The starting design was a 117-residue nanobody modelled against a bacterial UBP-type domain-containing protein.

The target sequence, which may be one domain of that protein: METQICKHLKLLVVKPADKYYCEECVKTGSSWLHLRACQTCGTVLCCDSSPNQHASKHAAHTHHPVVISAEPGEYWAYCYPHDQMIDIDPY

The starting nanobody: EVQLVESGGGLVQPGRSLTLSCAASGFTSSIYYGGWYRQAPGKQRELVAAIDDERTVYADSVKGRFTISRDNAKNSIYLQMNSLRPEDTALYYCAASDTPYDKFYYWGQGTQVTVSS

The predicted pose of the binder on its target:
């Protein structure tokens, strides 16, 4: 809850996804299960339950800390370095 | 307490089929994500297939040969493996989650699949 929420999630201003595909998977014709949107650069990438796991690899490579779910009806954010998630208001 | 128990592994010849089963217990709600991962000696664990309510996804190396399915009434996840190849040899793990957050998977102990002449 508000206690122990990390600085990255406290400062989050949600940037909704503007794409409905994994931007890296499409380059190779690969598939994904669910999508995440990077809250630093806006790229939309596949989740860790997808074969390529582009979202977590992107976070590790770029050090962009926060993603949101880009799936309909899912309203949550996750911070990779602090391993924390919060629910966010529907938009 | 959540438990996942895999079964159906074994030694088979190339070109044959196996069905893996994963029985889940201890969930307070239905499985949200289900998946099969594998790890060969000296390699990193990799996703083989995953399923949610409506969608499935497969690693490119198994697409067209493997089929993931689920039976919510039995709280079970299956992997049908056809046209097995020696490179499919690995320890196969069932994974599941009862939330949409894919960072909180529960894992089984694994079942060995060995494809050899």
């Amino acid at each position: 809850m508000e206690t122990q929420i990390c600085k990255h999630l406290k400062l989050l201003v949600v940037k909704p996804a503007d794409k409905y595909y994994c931007e890296e998977c499409v380059k190779t014709g690969s598939s994904w299960l669910h999508l995440r949107a990077c809250q630093t650069c806006g790229t939309v990438l596949c989740c860790d339950s997808s074969p390529n796991q582009h979202a977590s690899k992107h976070a590790a490579h770029t050090h962009h800390p926060v993603v949101i779910s880009a799936e309909p009806g899912e309203y949550w954010a996750y911070c990779y370095p602090h391993d924390q998630m919060i629910d966010i208001d529907p938009y | 307490e959540v438990q996942l128990v895999e079964s159906g592994g074994g030694l088979v010849q190339p070109g044959r089929s196996l069905t893996l089963s994963c029985a889940a217990s201890g969930f307070t709600s239905s499985i949200y994500y289900g998946g099969w991962y594998r790890q060969a000696p000296g390699k990193q664990r990799e996703l083989v297939a995953a399923i949610d309510d409506e969608r499935t996804v497969y690693a490119d190396s198994v697409k067209g040969r493997f089929t993931i399915s689920r039976d919510n009434a039995k709280n079970s996840i299956y992997l049908q493996m056809n046209s097995l190849r020696p490179e499919d040899t690995a320890l196969y793990y069932c994974a599941a989650s009862d939330t949409p957050y894919d960072k909180f998977y529960y894992w089984g102990q694994g079942t060995q699949v060995t494809v050899s002449s």

Residues are numbered sequentially along each chain, without an antibody numbering scheme. All structures and outcomes here come from computed predictions, and none from measurement.

In CDR1, the binder's Tyr32 hydrogen-bonded to target Glu74, while Tyr33 lay against target Leu33, His34 and Ser49. Asp52, Arg55 and Val57 of CDR2 gathered along the target stretch from Ser31 to His34, and framework Leu47 rested on target Ser50 and Pro51. From CDR3, Tyr101 covered target Trp76 and Met85, Asp102 formed a salt bridge with target Arg36, Lys103 leaned on target Tyr78, and Tyr105 hydrogen-bonded to target Ser49. Each swap was made in the nanobody and judged against the template, meaning the best design up to that point.

Benchmarked against the template, the P100A design ranked about equally for predicted binding. Pro100 in CDR3 had only grazed target Arg36, Glu74 and Trp76, and the alanine settled against Glu74. The proline ring apparently supplied little that a methyl group could not. The template kept its proline.

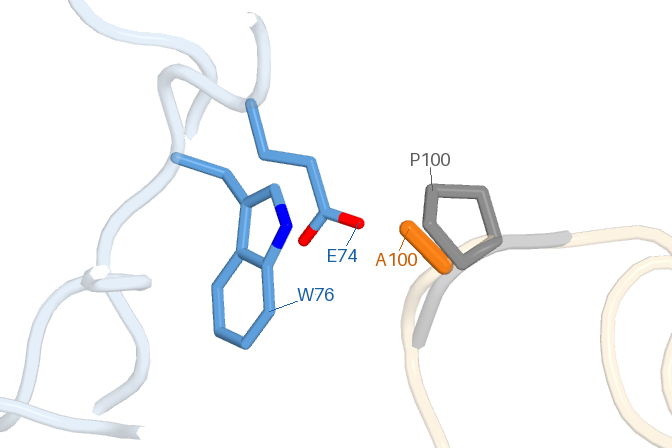
The P100A swap beside target Glu74 and Trp76, with the old side chain in gray, the new one in orange and target residues in blue. Here and below, any dashes link polar atoms that lie close in one sampled model; a bond that most other predictions lack is treated as absent in the text.

Under V57Y, predicted binding to the target was severely impaired. Val57 in CDR2 had nestled among target Ser31, Trp32, Leu33 and Pro51, whereas the tyrosine design could not be placed reliably. A phenol ring is much larger than valine's short fork, and probably exceeded the space between those loop residues.

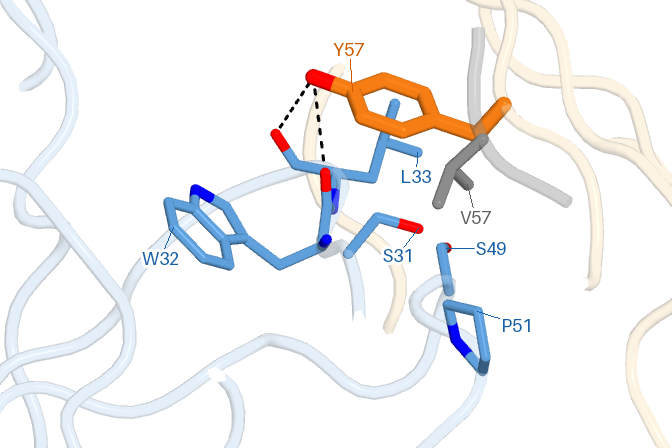
The V57Y swap among target Ser31, Trp32, Leu33, Ser49 and Pro51.

V57K was tried, and modelled binding dropped steeply. Valine's snug contacts with the target loops gave way to a complex of uncertain geometry. Lysine is flexible, but it is also long and carries a charge that is costly to bury, so either property could have counted against it. Valine stayed.

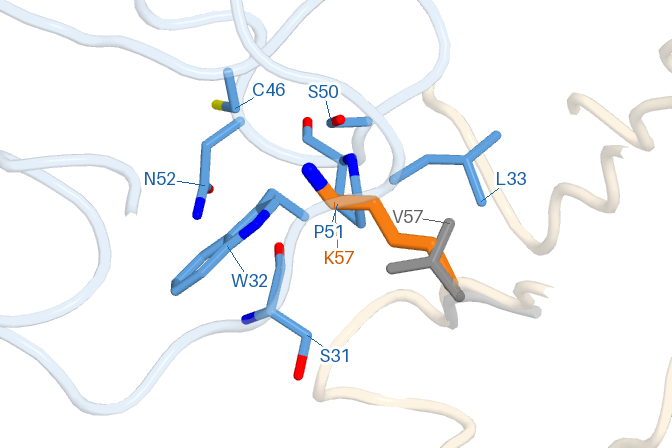
The V57K design laid onto the template's pose, with nearby target residues including Ser31, Trp32, Leu33 and Pro51.

The D52L swap was predicted to be strongly affinity-reducing. Asp52 in CDR2 had both touched target His34 and hydrogen-bonded to it, and no dependable arrangement emerged with leucine. Leucine branches much as aspartate does, but its side chain cannot form hydrogen bonds, which suggests that the histidine needed a polar partner here.

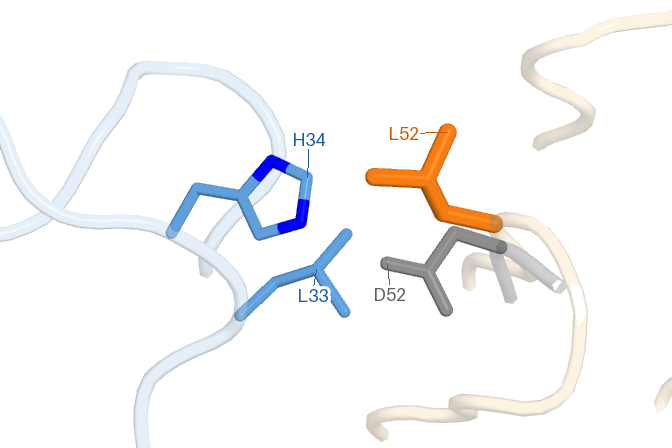
The D52L swap next to target Leu33 and His34.

Compared with the template, the Y32N design ranked lower for predicted binding. Tyr32 in CDR1 had reached target Glu74 with a hydrogen bond. Asparagine can also donate such a bond, but is considerably shorter and may have failed to span the gap, although its placement was too uncertain to confirm this.

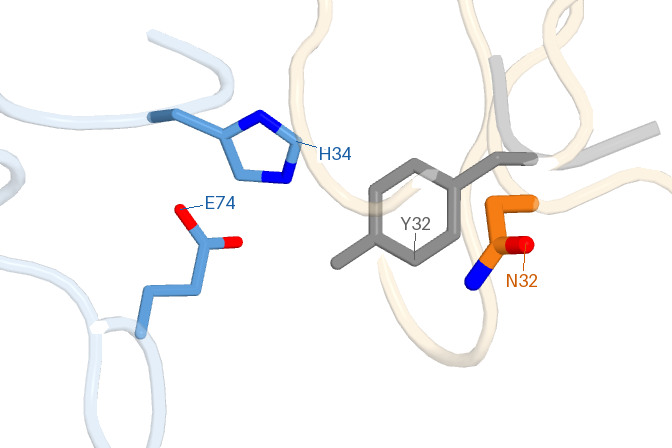
The Y32N swap with target His34 and Glu74.

Computed binding under Y101R was impaired. Tyr101 in CDR3 had laid its ring on target Trp76 and Met85 while hydrogen-bonding to target Asp87. Arginine might in principle have paired with that aspartate, yet the design found no well-defined seat. An aromatic ring seemed the better match for the indole and thioether, and the starting design remained the template.

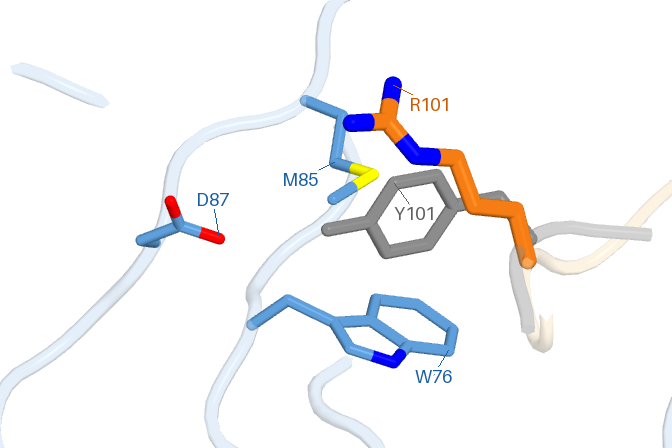
The Y101R swap facing target Trp76, Met85 and Asp87.

When V57T was tried, modelled binding rose. Threonine retained valine's contacts with target Trp32, Leu33 and Pro51 and added hydrogen bonds to target Ser31, including its backbone. Binder Leu47 also came to rest on target Ser49. Threonine has nearly the shape of valine, with a hydroxyl in place of a methyl, so it plausibly satisfied the polar edge of the site without demanding more room. This design became the template.

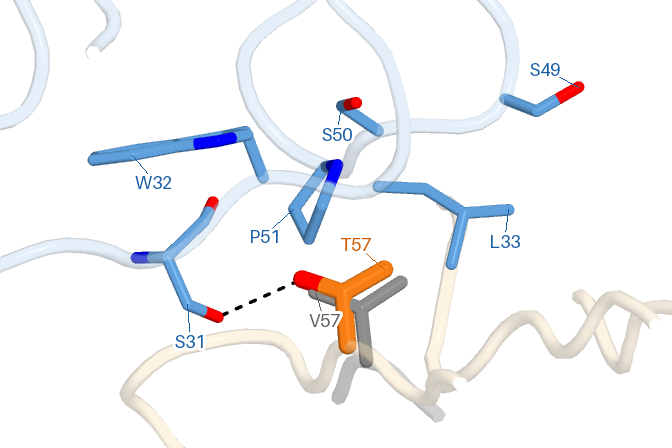
The V57T swap amid target Ser31, Trp32, Leu33 and the Ser49 to Pro51 loop.

The prediction for R55S was a large loss of affinity. Arg55 in CDR2 had hydrogen-bonded to target His34 and the backbone of target Leu33, and had formed a salt bridge with target Glu71. The serine design yielded no trustworthy complex. Short and uncharged, serine presumably could not tie these separate parts of the target together as a guanidinium group on a long arm had done.

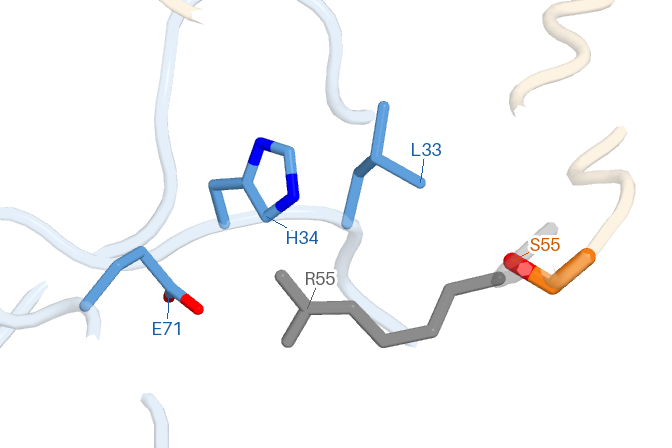
The R55S swap near target Leu33, His34 and Glu71.

Benchmarked this time against the template carrying Thr57, Y101R again ranked lower for predicted binding. Here the tyrosine had rested on target Trp76 and Met85 without bonding to Asp87. Arginine kept only the Met85 contact, and binder Arg55 lost its hydrogen bond to the backbone of target Leu33. The tyrosine's value therefore seemed to lie at least partly in its contact with the tryptophan.

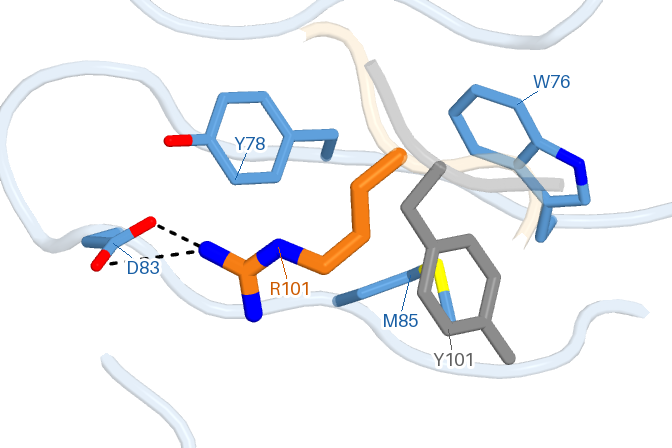
The Y101R swap with target Trp76, Tyr78, Asp83 and Met85.

With T57L, expected binding to the target was greatly impaired. The swap removed the hydroxyl suited to bonding with target Ser31 and introduced a bigger hydrocarbon where threonine had fitted against target Trp32, Leu33 and Pro51. No convincing pose resulted. As with tyrosine and lysine at this position, excess size was a likely cause.

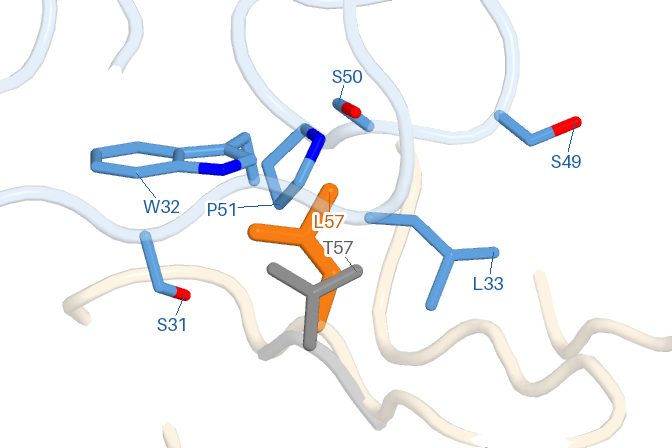
The T57L design superimposed on the template's pose, beside target Ser31 to Leu33 and Ser49 to Pro51.

A50Y was tried, and computed binding fell sharply. Ala50 in CDR2 had made only glancing contact with target Leu33 and Ser49, and the tyrosine design could not be positioned with confidence. Light contact need not mean that a cavity is waiting to be filled, and this gap was probably too narrow for a ring. Alanine was retained.

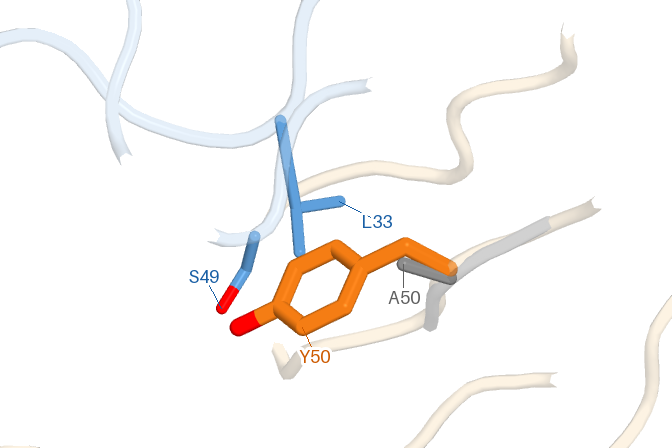
The A50Y design laid onto the template's pose, next to target Leu33 and Ser49.

The Y33V swap was predicted to be strongly affinity-enhancing. The binder's Tyr33 had pressed against target Leu33, His34 and Ser49 and hydrogen-bonded to target His34 and Arg36. Valine touched only Leu33, while binder Lys103 regained the contact with target Tyr78 seen at the start. These contacts alone do not explain so large a gain. One possibility is that the bulky ring had kept the surrounding loops from settling. The design, now V57T+Y33V, became the template.

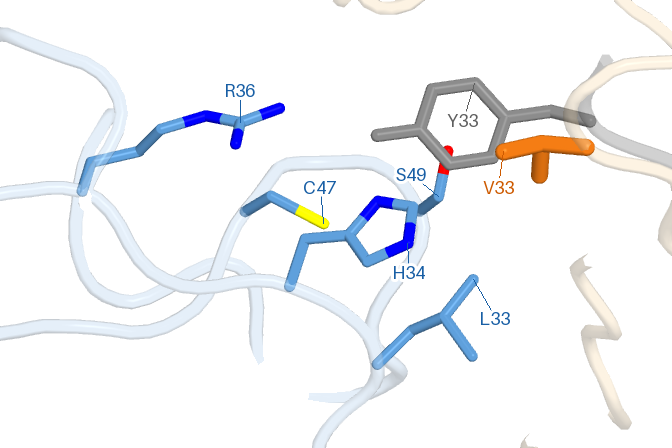
The Y33V swap with target Leu33, His34, Arg36, Cys47 and Ser49.

Set against this template, the A59M design ranked about the same for predicted binding. Ala59 in CDR2 had scarcely reached target Pro51. Methionine lay against that proline, and binder Asp102 picked up a contact with target Cys47. The added surface brought no evident benefit, perhaps because ordering a flexible side chain offset it, and the swap was not carried forward.

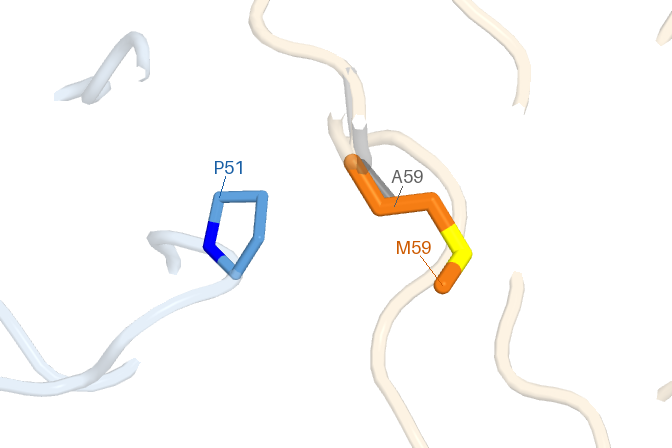
The A59M swap beside target Pro51.

Modelled binding under T56I was badly impaired. Thr56 in CDR2 had merely brushed target Trp32 and Leu33, and isoleucine likewise only brushed Leu33. The losses appeared among its neighbours in the binder: Asp52 left target Leu33, Arg55 lost its hydrogen bond to target His34, and Thr57 lost its bond to the backbone of target Ser31. Thr56 may thus have helped to hold the loop in shape, and it stayed in the template.

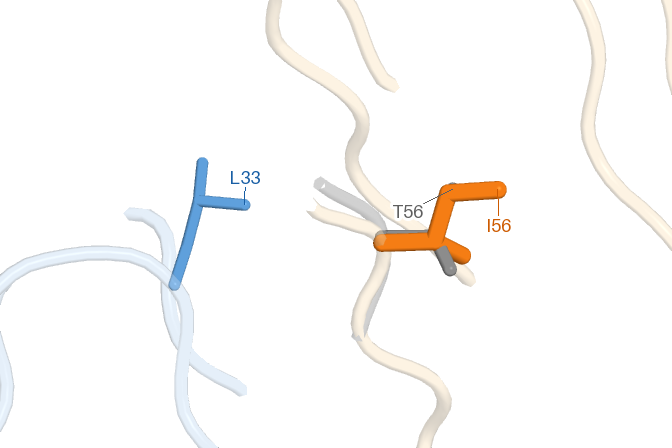
The T56I swap near target Leu33.

When T57I was tried, predicted binding dropped far below that of the template. Isoleucine still touched target Ser31, Trp32, Leu33 and Pro51, but lacked threonine's hydrogen bonds, which in this template went to Ser31 and to the backbone of both Ser31 and Trp32. The binder's Val33 and Asp52 also parted from target Leu33, and its Leu47 from target Ser49, though Pro100 of CDR3 gained contact with target Trp76. Sharing threonine's branching was apparently not enough in a larger, wholly nonpolar side chain.

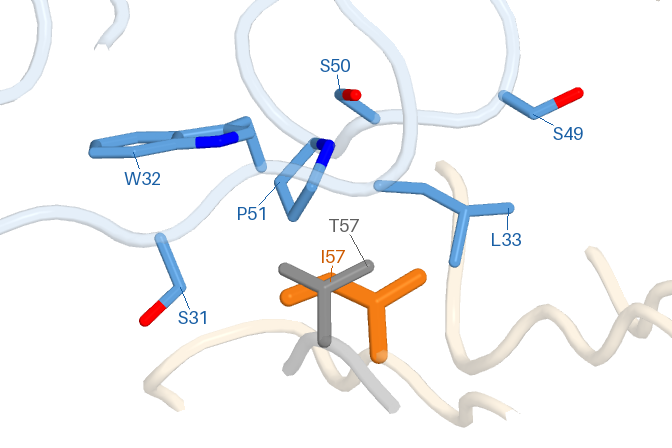
The T57I swap among target Ser31, Trp32, Leu33, Ser49, Ser50 and Pro51.

The reverse swap T57V was computed to be affinity-reducing. Valine touched the same target residues as threonine but made none of its hydrogen bonds. The binder's Val33 and Asp52 lost contact with target Leu33, and the backbone of binder Tyr58 lost its bond to target Ser31, while binder Lys63 gained one to that serine. Because valine and threonine are so close in size, the comparison pointed to the hydroxyl as the useful feature, with either tyrosine or valine at binder position 33.

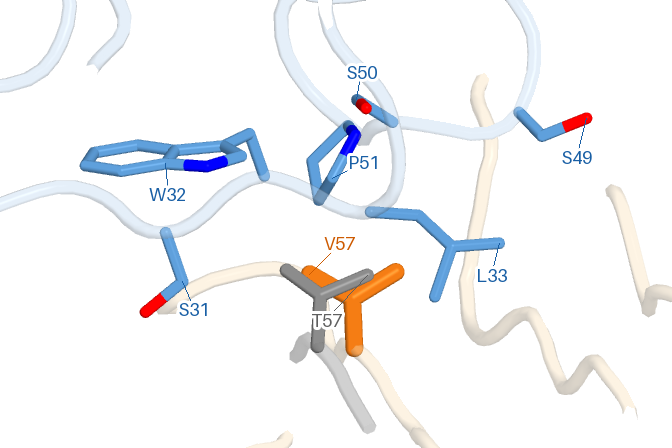
The T57V swap with target Ser31 to Leu33 and Ser49 to Pro51.

The best design overall was Y33V+V57T, which ranked far above the start for predicted binding and had a confidently modelled interface.

Its sequence: EVQLVESGGGLVQPGRSLTLSCAASGFTSSIYVGGWYRQAPGKQRELVAAIDDERTTYADSVKGRFTISRDNAKNSIYLQMNSLRPEDTALYYCAASDTPYDKFYYWGQGTQVTVSS

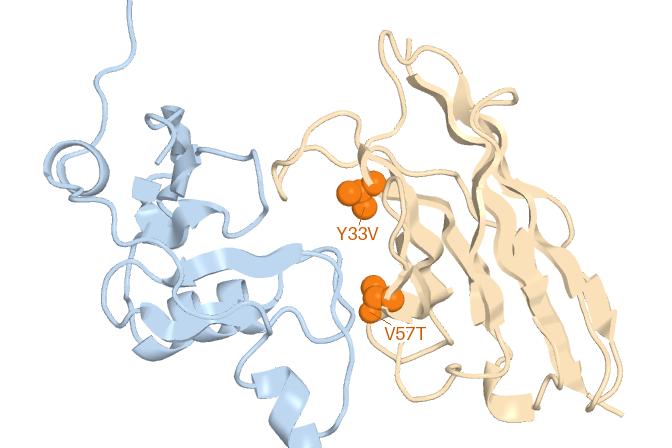
The whole final complex, with the target in pale blue, the binder in pale orange and the changed side chains, Val33 and Thr57, as orange spheres.

For this target, the predictions favored compact side chains facing its Leu33. At binder position 33, valine was much preferred to tyrosine despite making fewer contacts. At binder position 57, threonine offered both a close fit and a hydroxyl for the target's Ser31 and Trp32. Around these, the predictions favored keeping Asp52 as a polar partner for target His34, Arg55 as a long cation reaching target Glu71, Tyr32 as a donor to target Glu74, and Tyr101 as an aromatic cover for target Trp76 and Met85. The binder's Leu47, Asp102, Lys103 and Tyr105 also lined the final interface, but were never varied.

The changes to avoid, by the same predictions, were larger side chains at binder position 57, a bulky ring at 50, hydrocarbon in place of the polar groups at 52 and 56, shorter residues at 32 and 55, and arginine at 101. Alanine at 100 and methionine at 59 were tolerated without gain. Throughout, good fit and well-placed polar groups appeared to matter more than added bulk.